Tuning a minibinder against a HIT family protein

The target is a histidine triad (HIT) family protein from Phycisphaerae bacteria, and the sequence used here may represent just one domain of it.

Target sequence: MTCSACERIERIRLGTNPSFIAELRETYAVLHDHQPYRGWVVLLLKDHHEHFGQLPPDRQANIARDLGDAARAIRSVTNCPRINYECLGNVLAHVHWHVIPRYLSPTDPDPKKAVWVQPDSFLNAQLESKTRDEIVEKLRAGWRV

The binder is a 63-residue miniprotein with three helices.

Starting sequence: VAITAEELQDAELYEGRMAYRLFRRLLRRARRSGAADPYAGLSPEQARRFRALLEELRRQFGR

The two are predicted to dock like this:
């Protein structure tokens, strides 16, 4: 049985994932489908593992480097003052990290609160395909290792 | 419009009550659109996964 992250990764490998940004050391970077925090990226571990803490230490270190590369790319495009890094996995267990630019008010309705406690209407704002493609292209162009 | 694979995959990235609310919203939209099968845009496995996760989330957050 293939999980949703594995399905996304298959589309990346086939060249059919429109949200794909970059292949990193251990992860694939994709744009998060909702962009209440513009530049919100997800790093999907390339192979199916469900527990970050059980990966070999060298792989854990490479993931940390991937997170740093993602943060640099996001900041170069957005100039955000802060990034949140979240590996929670309570719904999708396949190891993945949210890399989320945070902004000040009024862009961020509650800058001192965690992402998942923000208002539903803010988190679920849909993006048009054109806007998504524009953000993806900016991140691809700005990606530096 | 029926629920798409991309929408299921997106909803699974959400956490907690926000995931529950998003799954519910997708199903409600699909039913209101007049689709005979709200899951027609999903493979049988994906449809089973949607339903199983929604049921689990409903048990945790539905009351």
């Amino acid at each position: 049985m293939t999980c949703s992250a594995c399905e996304r990764i298959e589309r990346i490998r086939l060249g059919t994932n429109p949200s794909f940004i970059a292949e990193l050391r251990e992860t694939y970077a994709v744009l998060h489908d909702h962009q209440p925090y513009r530049g919100w990226v997800v790093l999907l571990l390339k192979d199916h593992h469900e527990h970050f803490g059980q990966l070999p230490p060298d792989r854990q270190a490479n993931i940390a480097r991937d997170l740093g590369d993602a943060a640099r790319a996001i900041r170069s495009v957005t100039n955000c003052p802060r990034i949140n890094y979240e590996c929670l996995g309570n719904v999708l267990a396949h190891v993945h990290w949210h890399v989320i630019p945070r902004y000040l008010s009024p862009t961020d309705p509650d800058p001192k609160k965690a992402v998942w406690v923000q208002p539903d209407s803010f988190l679920n704002a849909q993006l048009e395909s054109k806007t998504r493609d524009e953000i993806v292209e900016k991140l691809r162009a700005g990606w530096r290792v | 419009v029926a629920i798409t694979a991309e929408e299921l995959q997106d909803a699974e990235l959400y956490e907690g009550r926000m995931a529950y609310r998003l799954f519910r919203r997708l199903l409600r939209r699909a039913r209101r659109s007049g689709a005979a099968d709200p899951y027609a845009g999903l493979s049988p496995e994906q449809a089973r996964r949607f339903r199983a996760l929604l049921e689990e989330l409903r048990r945790q957050f539905g009351r």

The binding site includes a polar stretch near the target's N-terminus, with T2, S4, E7, R8 and R11. Target strands contribute V42, H96 and H98, and its loops add H32 to H34 and L88 to L92. Target W116, D120, L123 and N124 form a further patch in helices.

Every complex described here is a computed model, and every binding outcome is a prediction drawn from those models. Each round mutates the best design so far and is judged against it.

1. Do D10N and R49P together bring about stronger binding than the starting design offers? Prediction: No, binding weakens greatly. Originally, binder D10 hydrogen bonds to target H34, while binder R49 forms a salt bridge with target E7 and hydrogen bonds to target S4 and the T2 backbone. The variant cannot be placed reliably on the target. Proline cannot make arginine's bonds and may disrupt helix 3, but the two mutations are not tested separately.

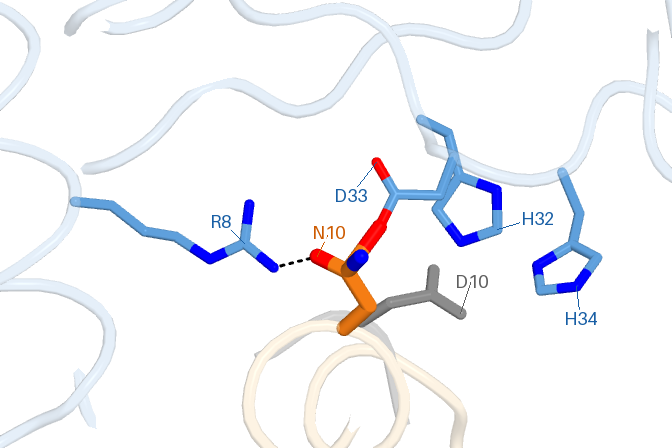
D10N near target R8, H32, D33 and H34, with the old side chain in gray, the new one in orange and target residues in blue. Dashes in these pictures mark polar contacts in a single prediction; a bond that most other predictions lack is treated as absent in the text.

2. Is the pair E15Q and E45Q harmful or helpful? Prediction: Harmful, apparently. Binder E15, in the loop after helix 1, hydrogen bonds to target N90 and the backbone of G89 and N90. Glutamine still lies against target L88 and W116 but loses those bonds, suggesting that this target loop prefers a carboxylate. Binder position 45, in helix 3, only grazes the target's N-terminus either way, though it may share the blame.

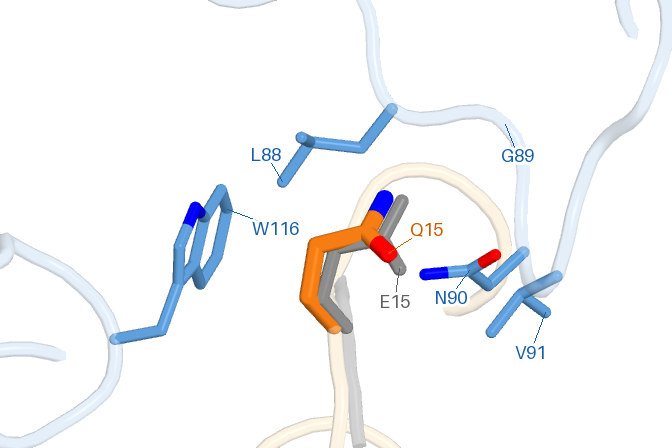
E15Q beside target L88, G89, N90 and W116.

3. Would you keep the M18F variant or drop it? Prediction: Drop it; modelled binding suffers. Binder M18, in helix 2, rests against target D120 and L123. Phenylalanine also reaches target W116 and N124, and binder R25 gains a hydrogen bond to N124. However, binder Y14 loses its bonds to target N124 and the L123 backbone, so the bulky ring may be crowding its neighbour.

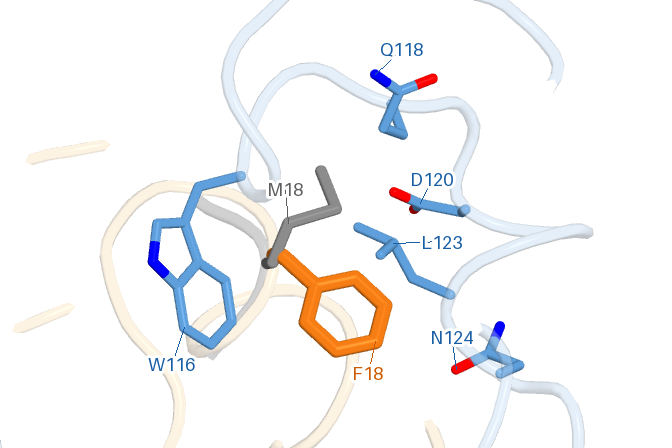
M18F among target W116, D120, L123 and N124.

4. What does L8Y do to target engagement? Prediction: Probably weaker engagement. This helix 1 position only brushes target S4, whether it holds leucine or tyrosine. Elsewhere, binder Q9 loses contact with target R8, binder L13 with target H96, and binder R49 gives up its hydrogen bond to target S4. The cost seems indirect, perhaps a shift in how the helix sits.

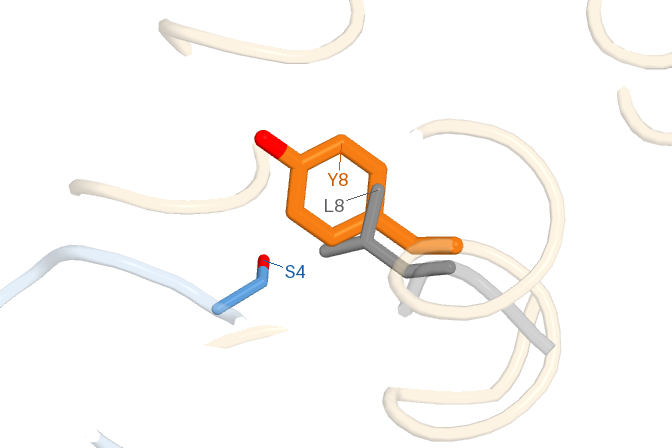
L8Y with target S4.

5. Is the Y14L variant a stronger binder than the best design so far? Prediction: No, it is expected to be weaker. Binder loop residue Y14 nestles against target H32, H34 and W116, and hydrogen bonds to H34, N124 and the L123 backbone. Leucine makes only glancing contacts, and neighbouring binder L13 loses its contact with target V42. A short, branched side chain probably cannot fill this space.

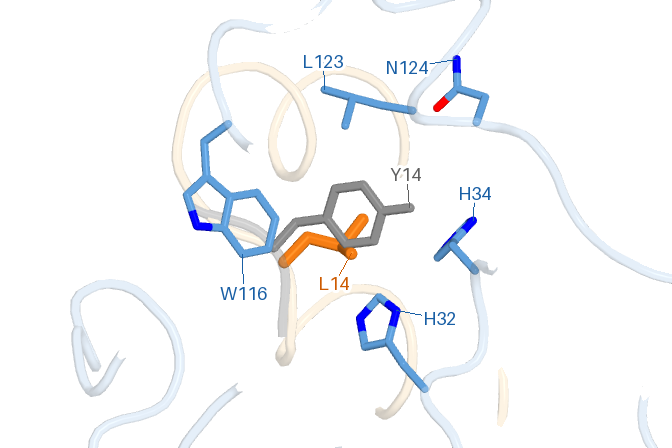
Y14L among target H32, H34, W116, L123 and N124.

6. Does L53F bring about stronger binding? Prediction: No, computed binding weakens. Binder L53, in helix 3, scarcely reaches target V91, whereas phenylalanine settles against it. Closer hydrophobic contact would normally be welcome, so the contacts do not explain this result.

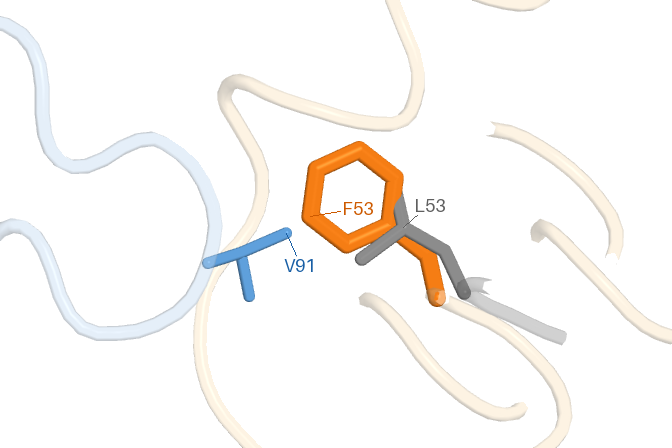
L53F with target V91.

7. Is combining Q9E with M18F harmful or helpful? Prediction: Harmful, it seems. Binder Q9, in helix 1, hydrogen bonds to target E7. Glutamate instead puts a negative charge beside that acid, and it forms a salt bridge with target R11 while binder E6 loses its own. Binder F18 again comes with the loss of Y14's bonds to target L123 and N124. Since M18F is unfavorable alone, the effect of Q9E remains uncertain.

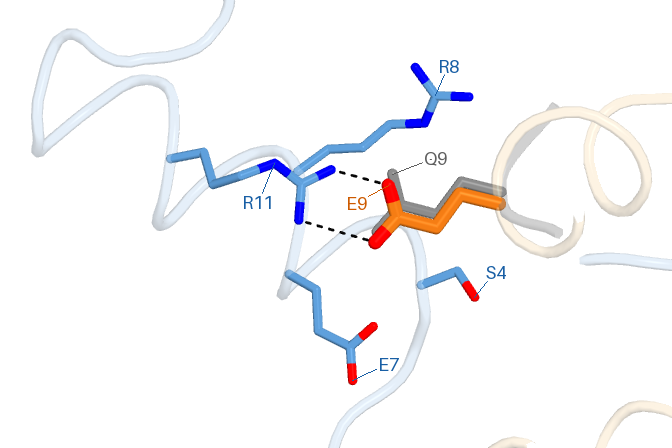
Q9E near target S4, E7, R8 and R11.

8. Would you keep L13K or drop it? Prediction: Drop it; modelled binding suffers badly. Binder L13, at the end of helix 1, tucks against target V42 and H96 while its backbone hydrogen bonds to target H98. With lysine, no dependable binding arrangement emerges. A likely reason is the cost of burying a charge in a spot suited to a hydrophobic side chain.

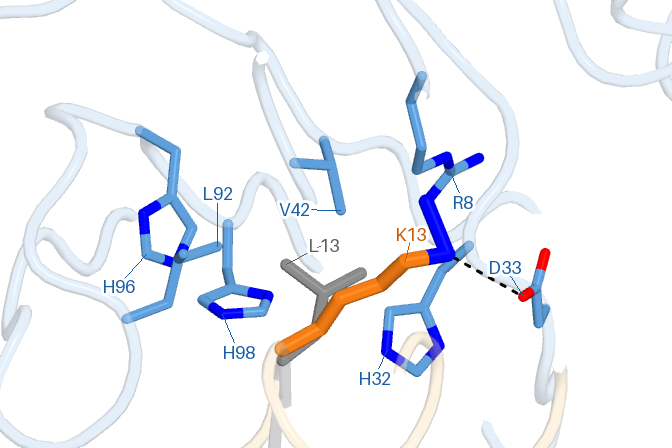
L13K with target residues including V42, L92, H96 and H98.

9. What is the consequence of M18V for target engagement? Prediction: Probably stronger engagement. Valine keeps methionine's contact with target L123 and gives up the one with D120. Binder L53 now meets target V91, although binder Y14 loses contact with target H32 and binder R49 its hydrogen bond to target S4. Taken with the phenylalanine result, this suggests that a compact side chain at position 18 lets the binder seat better. M18V is carried forward.

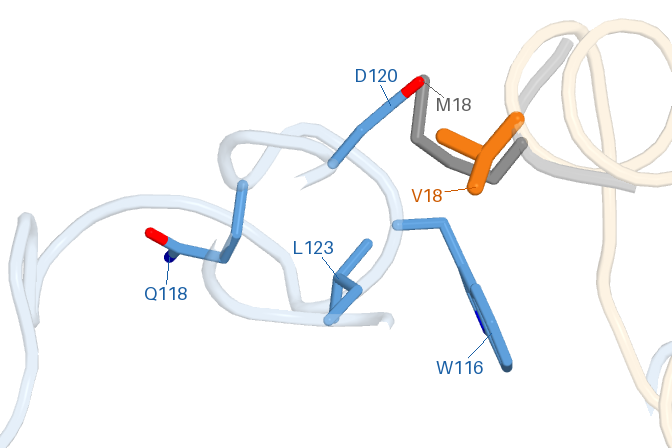
M18V near target W116, Q118, D120 and L123.

10. Is the variant with D10S and A35V a stronger binder than the best design so far? Prediction: Yes, stronger in the model. Binder D10, in helix 1, hydrogen bonds to target H34 but sits close to the like charge of target D33. Serine trades that bond for one to D33, plausibly relieving repulsion. Binder loop position 35 has no consistent target contact before or after, yet an indirect contribution cannot be excluded. Both mutations are carried forward.

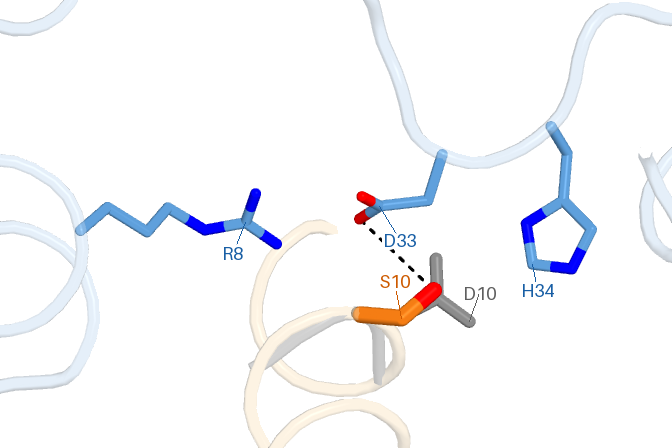
D10S beside target R8, D33 and H34.

11. Do E12D and Y14E bring about stronger binding? Prediction: No, binding is expected to weaken. At binder position 12, in helix 1, aspartate preserves the hydrogen bond to target S4. Binder E14 bonds to target H32 and H34 and still touches W116, but lacks tyrosine's bonds to L123 and N124. Binder E15 also loses a bond to target N90. An acid may be a poor substitute for the ring, though neither mutation is isolated.

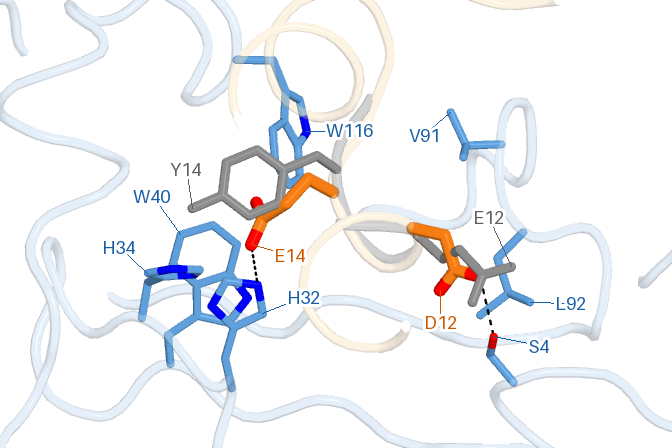
Y14E and E12D with target residues including S4, H32, H34 and W116.

12. Is E45D harmful or helpful? Prediction: Neither, apparently. Binder E45 now lies along target M1 and T2 and hydrogen bonds to the T2 backbone, while the shorter aspartate only skims T2. These contacts at the tip of the target chain seem to count for little. The best design so far retains E45.

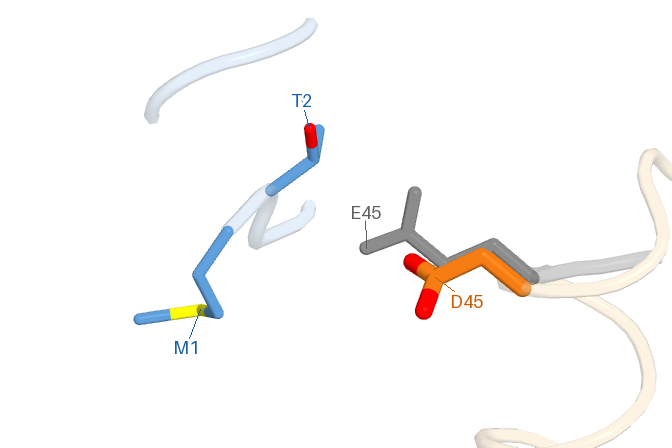
E45D near target M1 and T2.

13. Would you keep the S10Y variant or drop it? Prediction: Drop it; computed binding suffers. Tyrosine leans on target D33 and H34 but sacrifices serine's hydrogen bond to D33, and binder R49 loses contact with target S4. A small hydrogen bond donor appears to serve this spot better than a large ring.

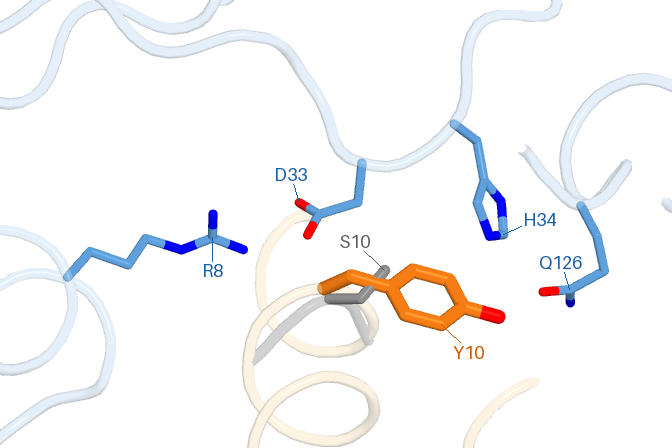
S10Y among target R8, D33, H34 and Q126.

14. How does R49K affect target engagement? Prediction: Probably no real change. Lysine keeps the hydrogen bond to the target T2 backbone and reaches M1, but loses arginine's salt bridge with E7 and its contacts with C3 and S4. Binder Q46 also loses a bond to target E7, while binder Q9 gains one to target R11, which may compensate. The salt bridge thus looks dispensable, although R49 stays in the design.

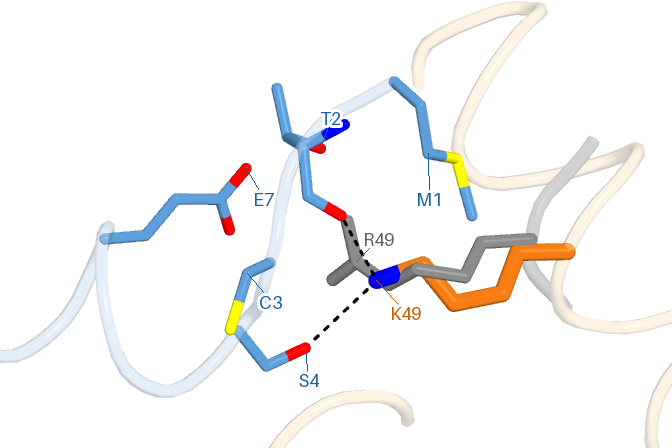
R49K alongside target M1, T2, C3, S4 and E7.

15. Is the L22W variant a stronger binder than the best design so far? Prediction: No, weaker in the model. Binder L22, in helix 2, hardly reaches target N124. Tryptophan presses against both target H34 and N124, while binder Y14 regains contact with target H32 but loses its hydrogen bond to N124. The double ring may be too bulky to share this space comfortably.

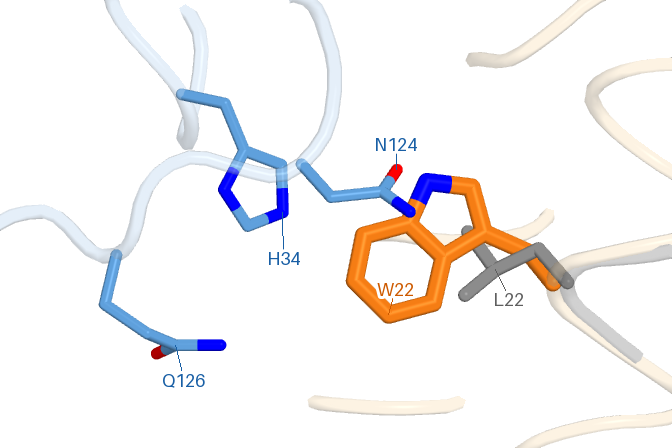
L22W near target H34, N124 and Q126.

16. Does Y14M bring about stronger binding? Prediction: No; modelled binding roughly matches the best design so far. Methionine makes none of tyrosine's hydrogen bonds, and bonds from binder S10 to target D33 and binder E15 to target N90 also go. It does stay snug against target H34 and W116, which neither leucine nor glutamate fully managed. Covering those two rings may matter more than the hydrogen bonds. Binder Y14 is retained.

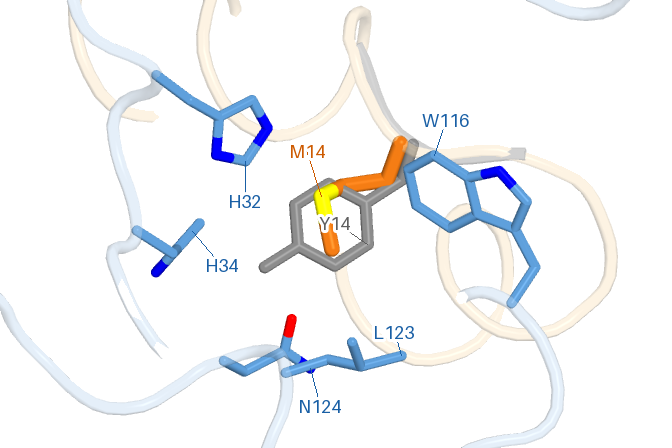
Y14M among target H32, H34, W116, L123 and N124.

17. Is the pair Q9H and E12T harmful or helpful? Prediction: Harmful, apparently. Binder H9 still hydrogen bonds to target E7, but the bond from its backbone to target R8 disappears. Binder T12 touches target S4 without the hydrogen bond that glutamate made. Binder R49 gains a bond to S4, while binder E45 loses contacts at the target's N-terminus. The lost helix 1 bonds may explain the decline, but it cannot be assigned to either mutation.

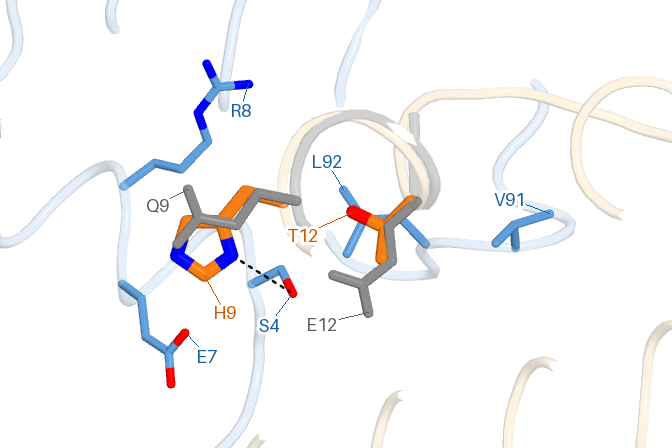
Q9H and E12T with target S4, E7, R8, V91 and L92.

18. Would you keep L22Y or drop it? Prediction: Keep it; modelled binding improves. Where leucine made little contact, tyrosine lies against target H34 and hydrogen bonds to it, while binder Y14 gives up its own bond to that histidine. A single ring tipped with a hydroxyl seems to supply reach and a polar partner without tryptophan's bulk. L22Y is carried forward.

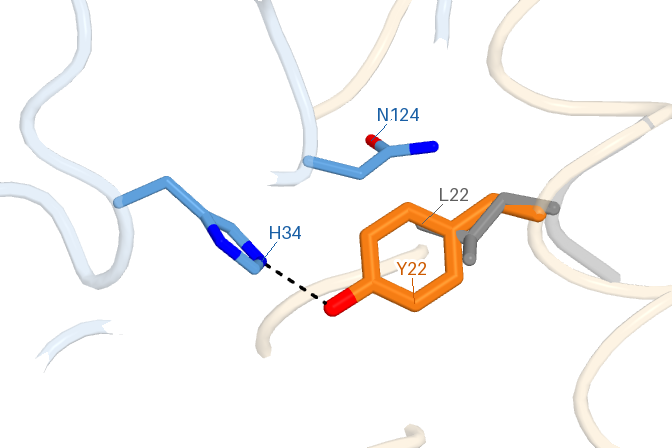
L22Y beside target H34 and N124.

The best design overall carries D10S, M18V, L22Y and A35V, and it is predicted to bind far better than the starting design.

Final sequence: VAITAEELQSAELYEGRVAYRYFRRLLRRARRSGVADPYAGLSPEQARRFRALLEELRRQFGR

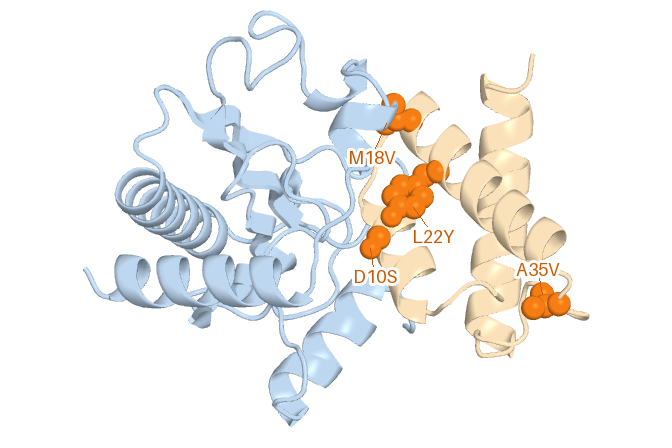
The whole final complex, with the target in pale blue, the binder in pale orange and the side chains that differ from the start as orange spheres.

What does this target want from a binder? The predictions favor an interface built around binder positions 13 to 15. That means a hydrophobic leucine at 13 against target V42 and H98, and an uncharged side chain at 14 long enough to cover target H34 and W116, either tyrosine or methionine. Position 15 probably needs glutamate to bond with the target loop at G89 and N90.

Around that core, the predictions favor a compact valine at binder position 18 against target L123, and tyrosine at 22 bonding to target H34. A small, neutral serine at binder position 10 appears to suit target D33, with the caveat that it arrived together with A35V. Binder Q9, E12 and R49 supply polar partners for the target's N-terminal stretch. Lysine does about as well at 49, and position 45 accepts either acid.

The predictions argue most strongly against lysine at binder position 13 and against the pairing of D10N with a proline in helix 3. They also disfavor leucine at 14 and added bulk for its own sake: tyrosine at 8 or 10, phenylalanine at 18 or 53, and tryptophan at 22 all fare worse, even where the new ring touches more of the target.